# An antibody Fv against a Micrococcales glutaredoxin family protein

The target is a glutaredoxin family protein from Micrococcales: MIDVVMYQRPGCHLCDDARGVLTAVVAEARAAGTAVTVREVDIDQDAALRDRYGELVPVIAVEGDPVCQWWADADRLRRAIDRVAGR

The starting Fv, numbered sequentially along each chain: VH: QVQLVQSGAEVKKPGASVKVSCKASGYTFTNYIIHWVRQAPGQGLEWMGWIFVGRDKTNFAQIFQGRVTLTRDTSISTAYMDLNRLKSDDTAVYYCARTGHSRRSPFPYYMDVWGAGTTVTVSS VL: DIQMTQSPSSLSASVGDRVTITCQASQDVPFRLNWYQQQPGKAPKLLIYDGDRLHTGVPSRFSGSGSGTDFTFTISSLQPEDIGTYYCQQDYSGYTFGGGTKLEIK

Predicted structure:
């Protein structure tokens, strides 16, 4: 089960765009048989997360490794998921 | 057409400062990161730092921390690189380069459009 | 800091030859490696990004491969306009260029 986390903030336009890209990539991975979990984390609910990611959101991490910041890239996300899956 | 036009050559003495400009055209300036890279005579490429124009956020290579300042003026679509306390080994061609291209999601990592370079010569 | 070791430092080849340049990272950079061409007197130009992705408008004779620490750049059939210096660059942790490979035409 591959853990994908999007660190985000409510009202963030870049986060909305990134969410669209992430959703499409995850659907593609699941259709190919990859077991993926996706979580969104509101960084404003945690002072440590706000300190770490506040100026970087959206941040998308695959198994804890940040792959994208500010922008989502479908190809990079796909490749990061595939690498963890051993593909 | 995407272009980055840099200011002209500079000759400086050791201890002085230099400010190089990089004027962008053909795209939405505030959506992208501008990198600064230099190349000493006969040498390879050396990354100096970047500025995310829209958020006025910067990041620098450690060896330039405290000597380089990156700024921008969005009203004239121009990025600036200031390097102070110049030494003779700062003699180089200084390039600005834009991150990768996307209408909604510029990539902050690779550099797809480059300026022609600005030669800075530091000599006594 | 991730060090990039590029080989060879220079080479000379004939038009039509297959040319191969390698780049080795001091630590894992997954697929985060780019290739630039710098023709004499000009600014660098992006050819390949993310290991093997061809940048828009770049001829298909250019290609990249590899992942992790070992990367290869290939020109399948060398053309006269391919003269210049080629640089690899990782963007996984910081921004580090290789030392360059100067390519000359016989």
């Amino acid at each position: 089960m591959i853990d994908v986390v999007m660190y985000q903030r409510p009202g963030c336009h870049l986060c909305d765009d990134a969410r669209g890209v992430l959703t499409a990539v995850v659907a593609e991975a699941r259709a190919a048989g990859t077991a993926v979990t996706v979580r969104e984390v509101d960084i404003d609910q945690d002072a440590a997360l706000r300190d770490r990611y506040g100026e970087l959101v959206p941040v998308i991490a695959v198994e804890g490794d940040p792959v994208c910041q500010w922008w989502a890239d479908a190809d990079r996300l796909r490749r990061a998921i595939d690498r963890v899956a051993g593909r | 057409q995407v272009q980055l036009v840099q200011s002209g050559a500079e000759v400086k003495k050791p201890g002085a400062s230099v400010k190089v400009s990089c004027k962008a055209s053909g795209y939405t300036f505030t959506n992208y990161i501008i990198h600064w890279v230099r190349q000493a005579p006969g040498q390879g490429l050396e990354w100096m730092g970047w500025i995310f124009v829209g958020r006025d956020k910067t990041n620098f290579a450690q060896i330039f921390q405290g000597r380089v300042t990156l700024t921008r003026d969005t009203s004239i679509s121009t990025a600036y690189m200031d390097l102070n306390r110049l030494k003779s080994d700062d003699t180089a061609v200084y390039y600005c380069a834009r991150t990768g291209h996307s209408r909604r999601s510029p990539f902050p990592y690779y550099m797809d459009v480059w300026g022609a370079g600005t030669t800075v010569t530091v000599s006594s | 800091d991730i060090q990039m070791t590029q080989s060879p430092s220079s080479l000379s080849a004939s038009v039509g030859d297959r040319v191969t340049i390698t780049c080795q990272a001091s630590q894992d950079v997954p697929f985060r490696l780019n290739w630039y061409q710098q023709q004499p007197g000009k600014a660098p130009k992006l050819l390949i990004y993310d290991g093997d992705r061809l940048h828009t408008g770049v001829p298909s004779r250019f290609s990249g491969s590899g992942s992790g620490t070992d990367f290869t750049f290939t020109i399948s059939s060398l053309q006269p306009e391919d003269i210049g210096t080629y640089y690899c660059q990782q963007d996984y942790s910081g921004y580090t260029f290789g030392g360059g490979t100067k390519l000359e035409i016989k």

All structures and binding effects here are computed predictions that only experiments could confirm.

## Heavy-chain loops and light-chain charges

The first mutant combines H:R55V, H:S105R and L:R32P (H: and L: mark the binder's chains; unprefixed residues are the target's). H:Arg55 grazes the target, H:Ser105 touches Trp71 and hydrogen-bonds to the Ala72 backbone, and L:Arg32 lies against Arg76 despite their like charges. Should the binder carry these replacements, its predicted affinity will fall sharply. No reliable pose emerges, and the three effects cannot be separated. The starting design remains the template, the best design so far, on which each mutant is built.

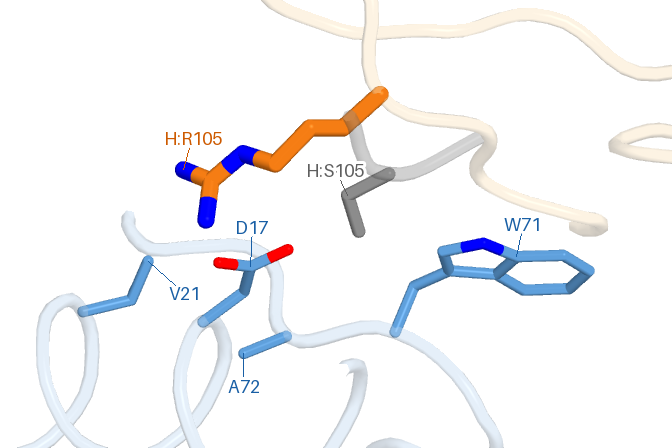
H:S105R is overlaid on the template's pose near Trp71 and Ala72, with the old side chain gray, the new one orange and target residues blue. These views use one predicted model apiece and draw its polar contacts as dashes; the description keeps to bonds found in a majority of the models.

H:H101S replaces a histidine with no steady target contact. The predicted call: about the same, so the template stays. Serine also finds no partner, which probably explains the indifference.

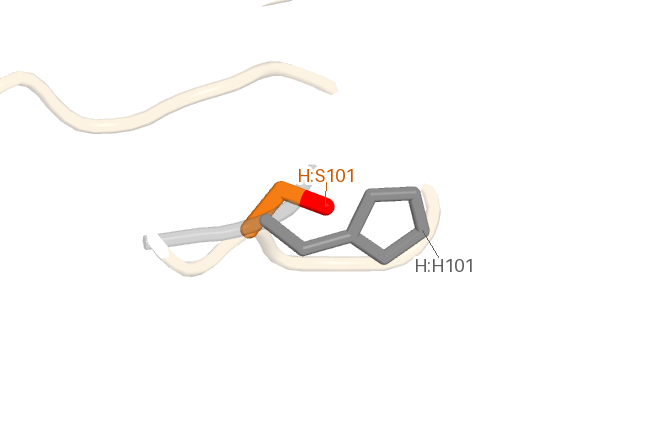
H:H101S is shown, with no target residue close enough to draw.

Next come H:N31Q and L:D50N. H:Asn31 has no steady partner, while L:Asp50, near Asp73 and Asp75, forms a salt bridge with Arg76 and a backbone hydrogen bond to Arg79. For this pair, the prediction is greatly reduced binding. The complex cannot be modelled with confidence. Losing the charge facing Arg76 is a plausible cause, though that replacement is not isolated.

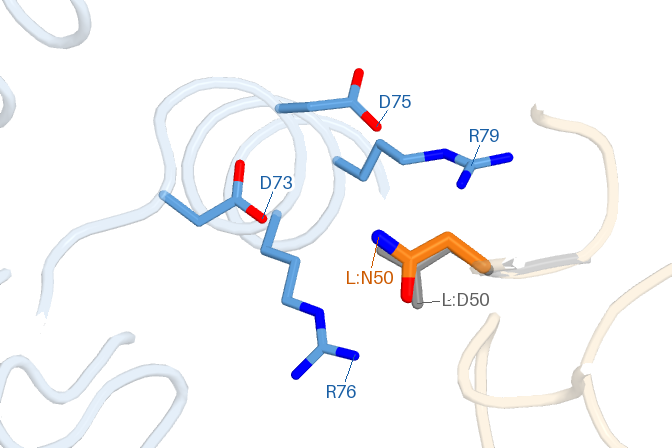
L:D50N is overlaid on the template's pose beside Asp73, Asp75, Arg76 and Arg79.

H:K57G and L:F31R change a lysine that pairs with Glu55 and a ring that rests on Arg76 and Arg79. Should the binder carry both, its affinity is expected to drop steeply. There is no dependable pose, but removing a salt bridge and placing a positive charge beside two arginines could each be costly.

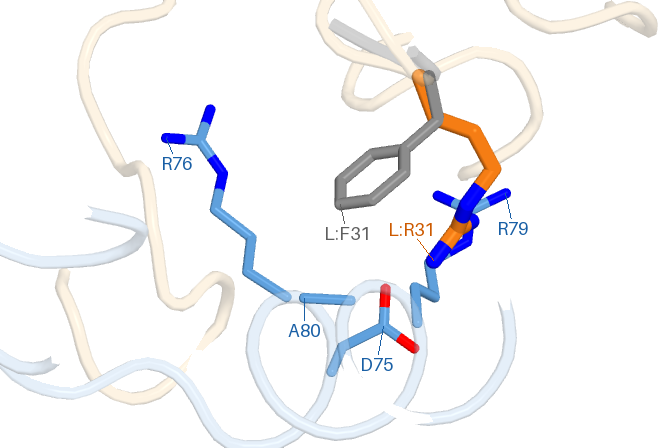
L:F31R is overlaid on the template's pose near Arg76, Arg79 and Ala80.

L:D91G replaces the other aspartate paired with Arg76. The computed call: worse. Although the mutant's placement is uncertain, this single replacement suggests that the salt bridge matters; glycine may also loosen the loop.

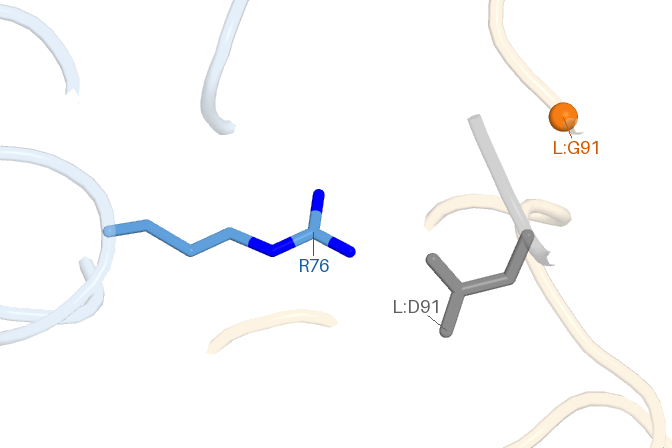
L:D91G is shown with Arg76.

L:D50N, at the bridge to Arg76, now accompanies L:Y92E, at a tyrosine hydrogen-bonded to Asp65. Here the prediction is much weaker binding, with no trustworthy pose. Glutamate may repel Asp65, while asparagine cannot balance the charge of Arg76.

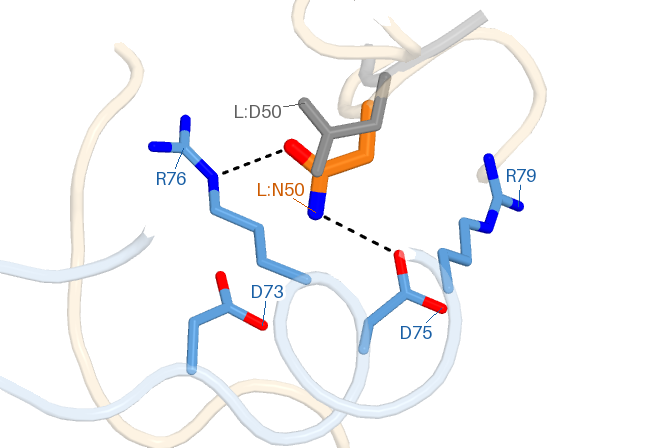
L:D50N is shown with Asp73, Asp75, Arg76 and Arg79.

## The CDR-H3 loop

H:R103E reverses the charge of a residue with no steady target contact. Should the binder carry it, predicted affinity will rise greatly, and this mutant becomes the template. Glutamate makes no steady contact either, but H:Phe52 gains Leu14, H:His101 gains Trp71 and H:Tyr109 gains Cys68. The H:Lys57 salt bridge and the contact of H:Pro106 with Trp71 disappear. Direct contacts do not explain the gain; altered loop shape or overall charge might.

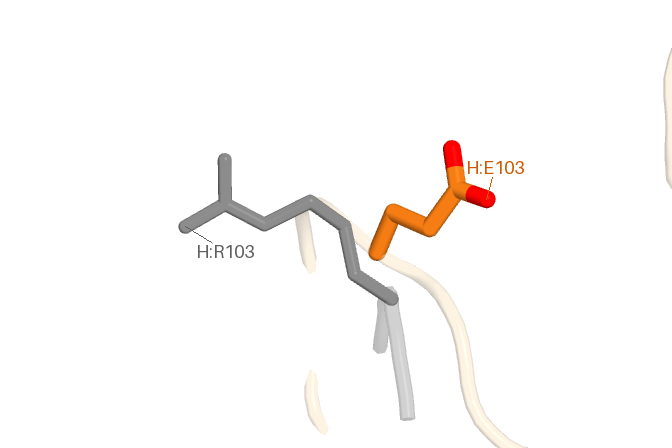
H:R103E is shown, with no target residue within drawing range.

H:H101S, H:F107S and H:P108G change the same loop. In this template H:His101 and H:Pro108 touch Trp71, while H:Phe107 lacks a steady partner. The predicted call: better, and all three are carried forward.

The H:Gly108 backbone now hydrogen-bonds to Trp71 and Asp73, H:Ser107 brushes both, and H:Ser101 has no steady contact. H:Thr99 and H:Pro106 settle against Trp71 and H:Trp50 reaches Leu56, while L:Asp50 loses its packing against Arg76. Glycine offers flexibility and an amide hydrogen that proline lacks, which may improve the fit, but the credit belongs to the set.

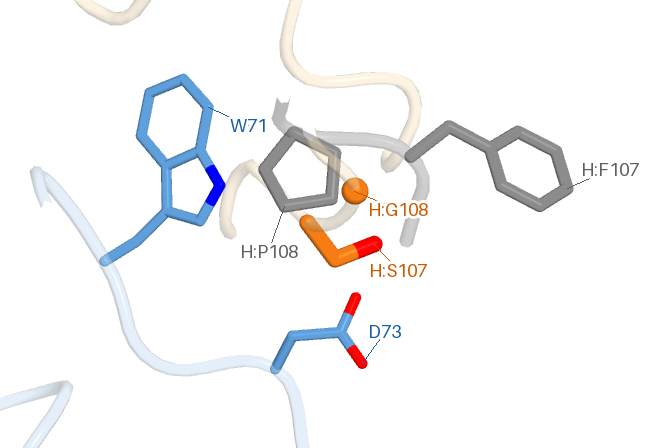
H:P108G and H:F107S are shown with Trp71 and Asp73.

## Around the target's tryptophan pair

L:Y95W enlarges a tyrosine that hydrogen-bonds to Gln69. For this mutant, the prediction is reduced binding. Tryptophan lies against Trp70 but gives up the hydrogen bond, and H:Thr99 loses Trp71. The larger ring may disturb the neighbouring fit.

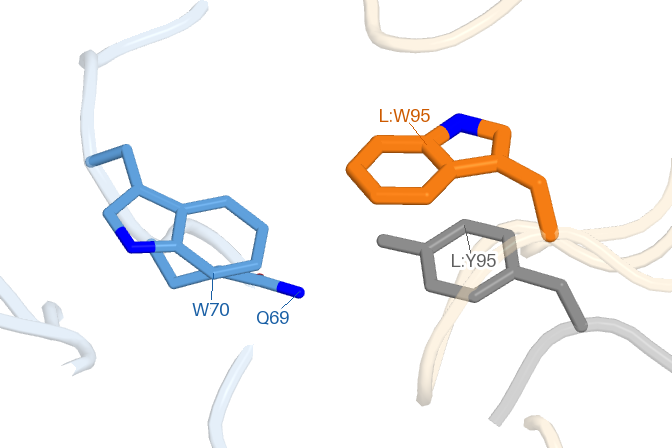
L:Y95W is shown with Gln69 and Trp70.

H:F52R replaces a ring in contact with Leu14 and Trp70. Should the binder carry it, modelled affinity will fall sharply. Arginine keeps Trp70 and hydrogen-bonds to the Glu55 backbone, but leaves Leu14. Nearby, H:Arg55 loses its hydrogen bond to the Val57 backbone and approaches Arg9. This patch seems to prefer a hydrophobic ring to another positive charge.

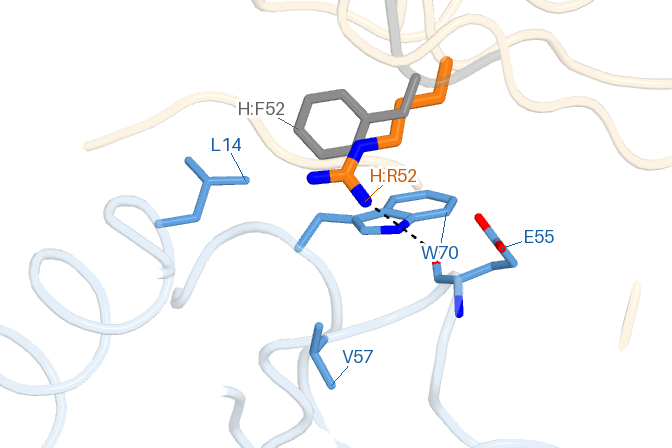
H:F52R is shown with Leu14, Glu55, Val57 and Trp70.

H:Y109E changes a tyrosine that touches Cys68, Gln69, Trp70, Trp71 and Arg76, and hydrogen-bonds to the backbones of Gln69 and Trp71. The computed call: worse. Glutamate retains only Gln69, H:Gly108 loses both hydrogen bonds, and H:Thr99 leaves Trp71. The ring probably supports the surrounding loop as well as covering the target.

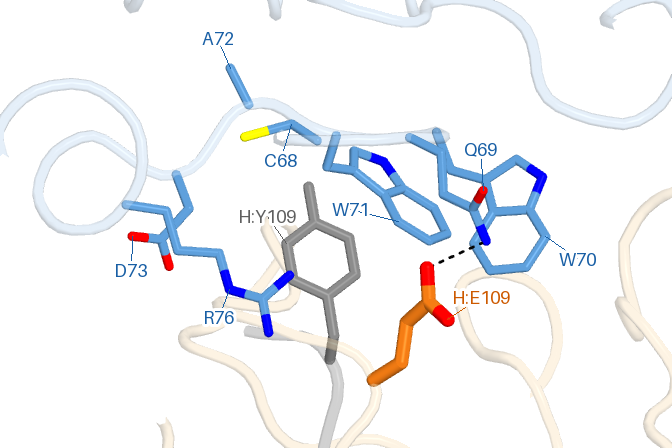
H:Y109E is shown with Cys68 through Asp73 and Arg76.

H:I33L substitutes an isomer for the isoleucine touching Trp70 and Trp71. The prediction here is greatly reduced binding. Leucine reaches only Trp71, while H:Trp50 loses Leu56 and L:Tyr92 loses its packing against Asp65. Since size and hydrophobicity hardly change, the position of the side-chain branch is the likely cause.

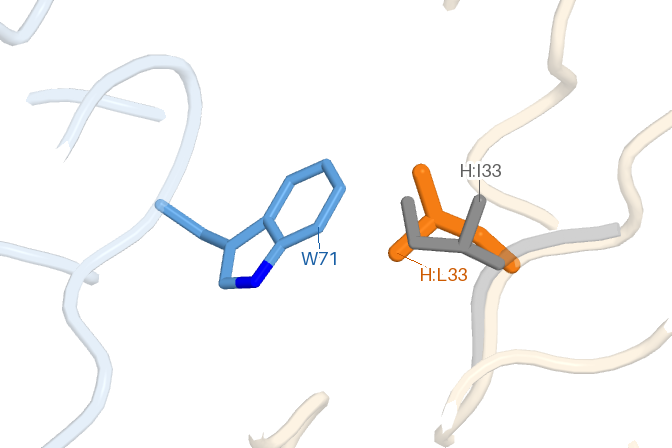
H:I33L is shown beside Trp71, with the template overlaid on the new pose.

## CDR-L1, CDR-H2 and their neighbours

H:S102G and L:P30I replace a serine with no steady partner and a proline that only grazes Asp65 and Arg83. Should the binder carry both, its predicted affinity will rise, making this the new template. L:Ile30 packs against those two residues, while H:Gly102 still has no steady contact. L:Phe31 gains Ala80, L:Tyr92 gains Pro66 and H:Arg55 gains Leu14, though L:Arg53 stops packing against Arg79. Isoleucine may fill this edge more fully, but glycine could contribute indirectly.

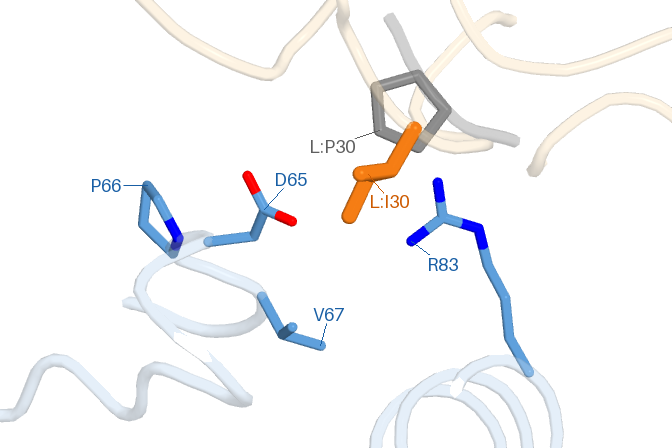
L:P30I is shown with Asp65, Pro66, Val67 and Arg83.

H:W50T and H:P106V alter a tryptophan spanning Glu55, Leu56 and Trp70, and a proline against Trp71. The predicted call: far worse. Valine keeps Trp71, but threonine holds only Trp70. H:Lys57 and H:Asn59 move onto Trp70, while hydrogen bonds from H:Arg55 to Val57 and H:Gly108 to Trp71 vanish. Losing the broad indole surface is a likely cost, although valine may share the responsibility.

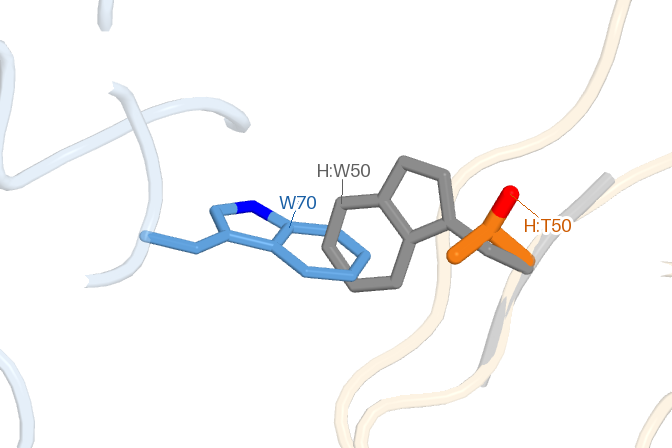
H:W50T is shown beside Trp70, with the template overlaid on the new pose.

H:K57L and L:D50L put leucines in place of a lysine touching Glu55 and an aspartate paired with Arg76. For this combination, the prediction is much weaker binding. H:Leu57 scarcely reaches Glu55. L:Leu50 touches Arg76 and keeps the backbone hydrogen bond to Arg79, but cannot form a salt bridge. Every mutant lacking L:Asp50 fares badly, suggesting that its charge matters, though each carries a second replacement.

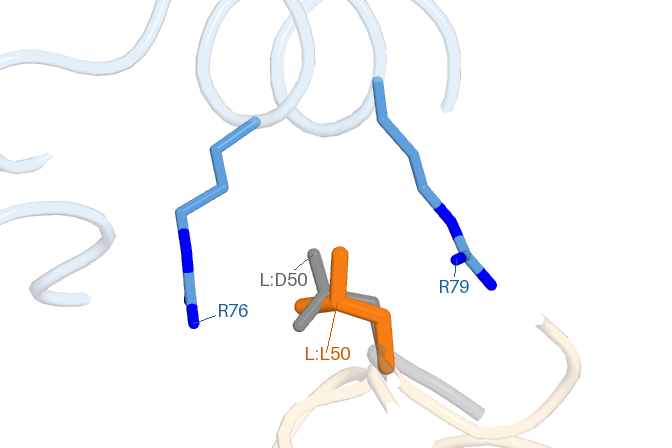
L:D50L is shown with Arg76 and Arg79.

H:G108S, L:F31M and L:Y92W come together. H:Gly108 hydrogen-bonds to Trp71 and Asp73; L:Phe31 covers Arg76, Arg79 and Ala80; L:Tyr92 hydrogen-bonds to Asp65 and touches Pro66. Should the binder carry all three, its affinity is expected to fall.

The pose shifts. L:Trp92 reaches Leu56, Pro66, Cys68 and Gln69, but L:Met31 has no steady contact and H:Ser108 bonds only to Trp71. H:Ile33 loses Trp70, and H:Trp50 trades Glu55 and Leu56 for Trp71. The new contacts apparently fail to repay those displaced.

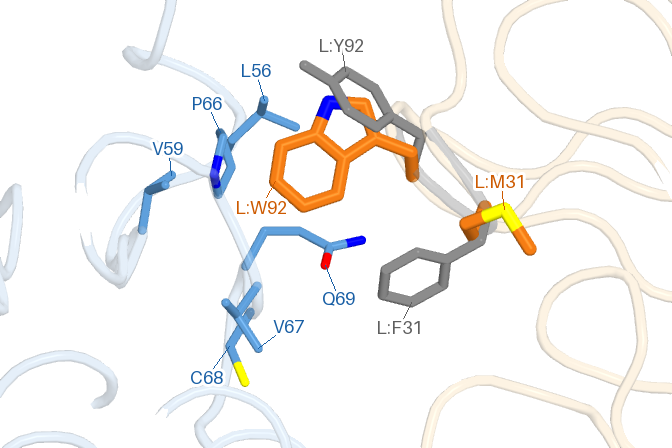
L:Y92W and L:F31M are shown with Leu56, Pro66, Cys68 and Gln69, with the template overlaid on the new pose.

Another mutant carries H:F52Y, H:R55H and L:D91T. H:Phe52 touches Leu14 and Trp70, H:Arg55 touches Leu14 and bonds to the Val57 backbone, and L:Asp91 pairs with Arg76. Taken together, the replacements are predicted to reduce binding greatly. H:Tyr52 and H:His55 both hydrogen-bond to Asp17, leaving Trp70 and Val57 respectively, and L:Thr91 offers Arg76 only a hydrogen bond. H:Ile33 and H:Trp50 also lose contacts. The added polar bonds seem a poor exchange for packing and a salt bridge.

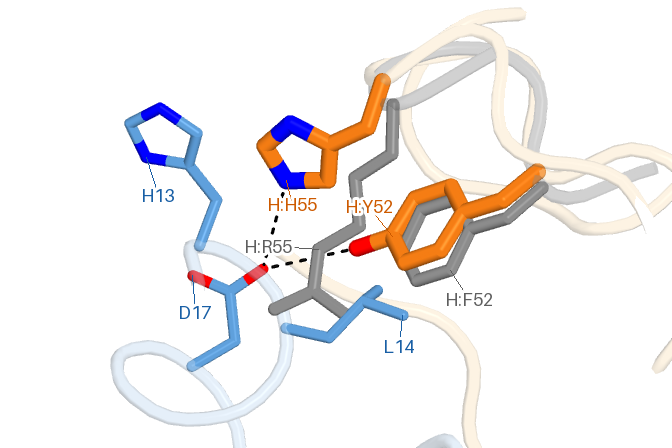
H:R55H and H:F52Y are shown with His13, Leu14 and Asp17, with the template overlaid on the new pose.

## The whole interface

The best design carries H:H101S, H:S102G, H:R103E, H:F107S, H:P108G and L:P30I. It has a confidently modelled interface and is predicted to bind far better than the starting Fv.

Its sequence: VH: QVQLVQSGAEVKKPGASVKVSCKASGYTFTNYIIHWVRQAPGQGLEWMGWIFVGRDKTNFAQIFQGRVTLTRDTSISTAYMDLNRLKSDDTAVYYCARTGSGERSPSGYYMDVWGAGTTVTVSS VL: DIQMTQSPSSLSASVGDRVTITCQASQDVIFRLNWYQQQPGKAPKLLIYDGDRLHTGVPSRFSGSGSGTDFTFTISSLQPEDIGTYYCQQDYSGYTFGGGTKLEIK

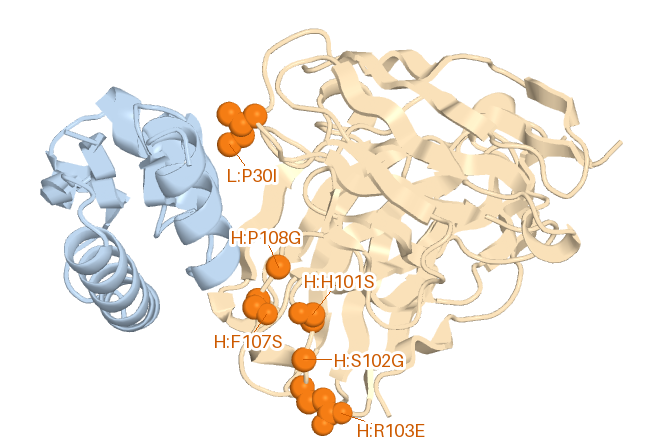
The final complex shows the target in pale blue, the binder in pale orange and side chains that differ from the start as orange spheres.

The predictions favor closely fitted hydrophobic side chains around Trp70 and Trp71: isoleucine at H:33, tryptophan at H:50, phenylalanine at H:52 and tyrosine at H:109. Around Arg76 they favor aspartates at L:50 and L:91, with phenylalanine at L:31. In CDR-H3 they favor glutamate over arginine at H:103 and a backbone able to hydrogen-bond at H:Gly108, while L:Ile30 suits the edge by Asp65 and Arg83. The evidence for H:50, H:108, L:30, L:31 and L:50 comes only from combined replacements.

The same predictions argue against neutralizing the acids facing Arg76, adding positive charge at H:52, enlarging L:Tyr95, or trading established aromatic packing for polar contacts. Beside the tryptophan pair, they favor preserving side-chain shape as well as chemistry.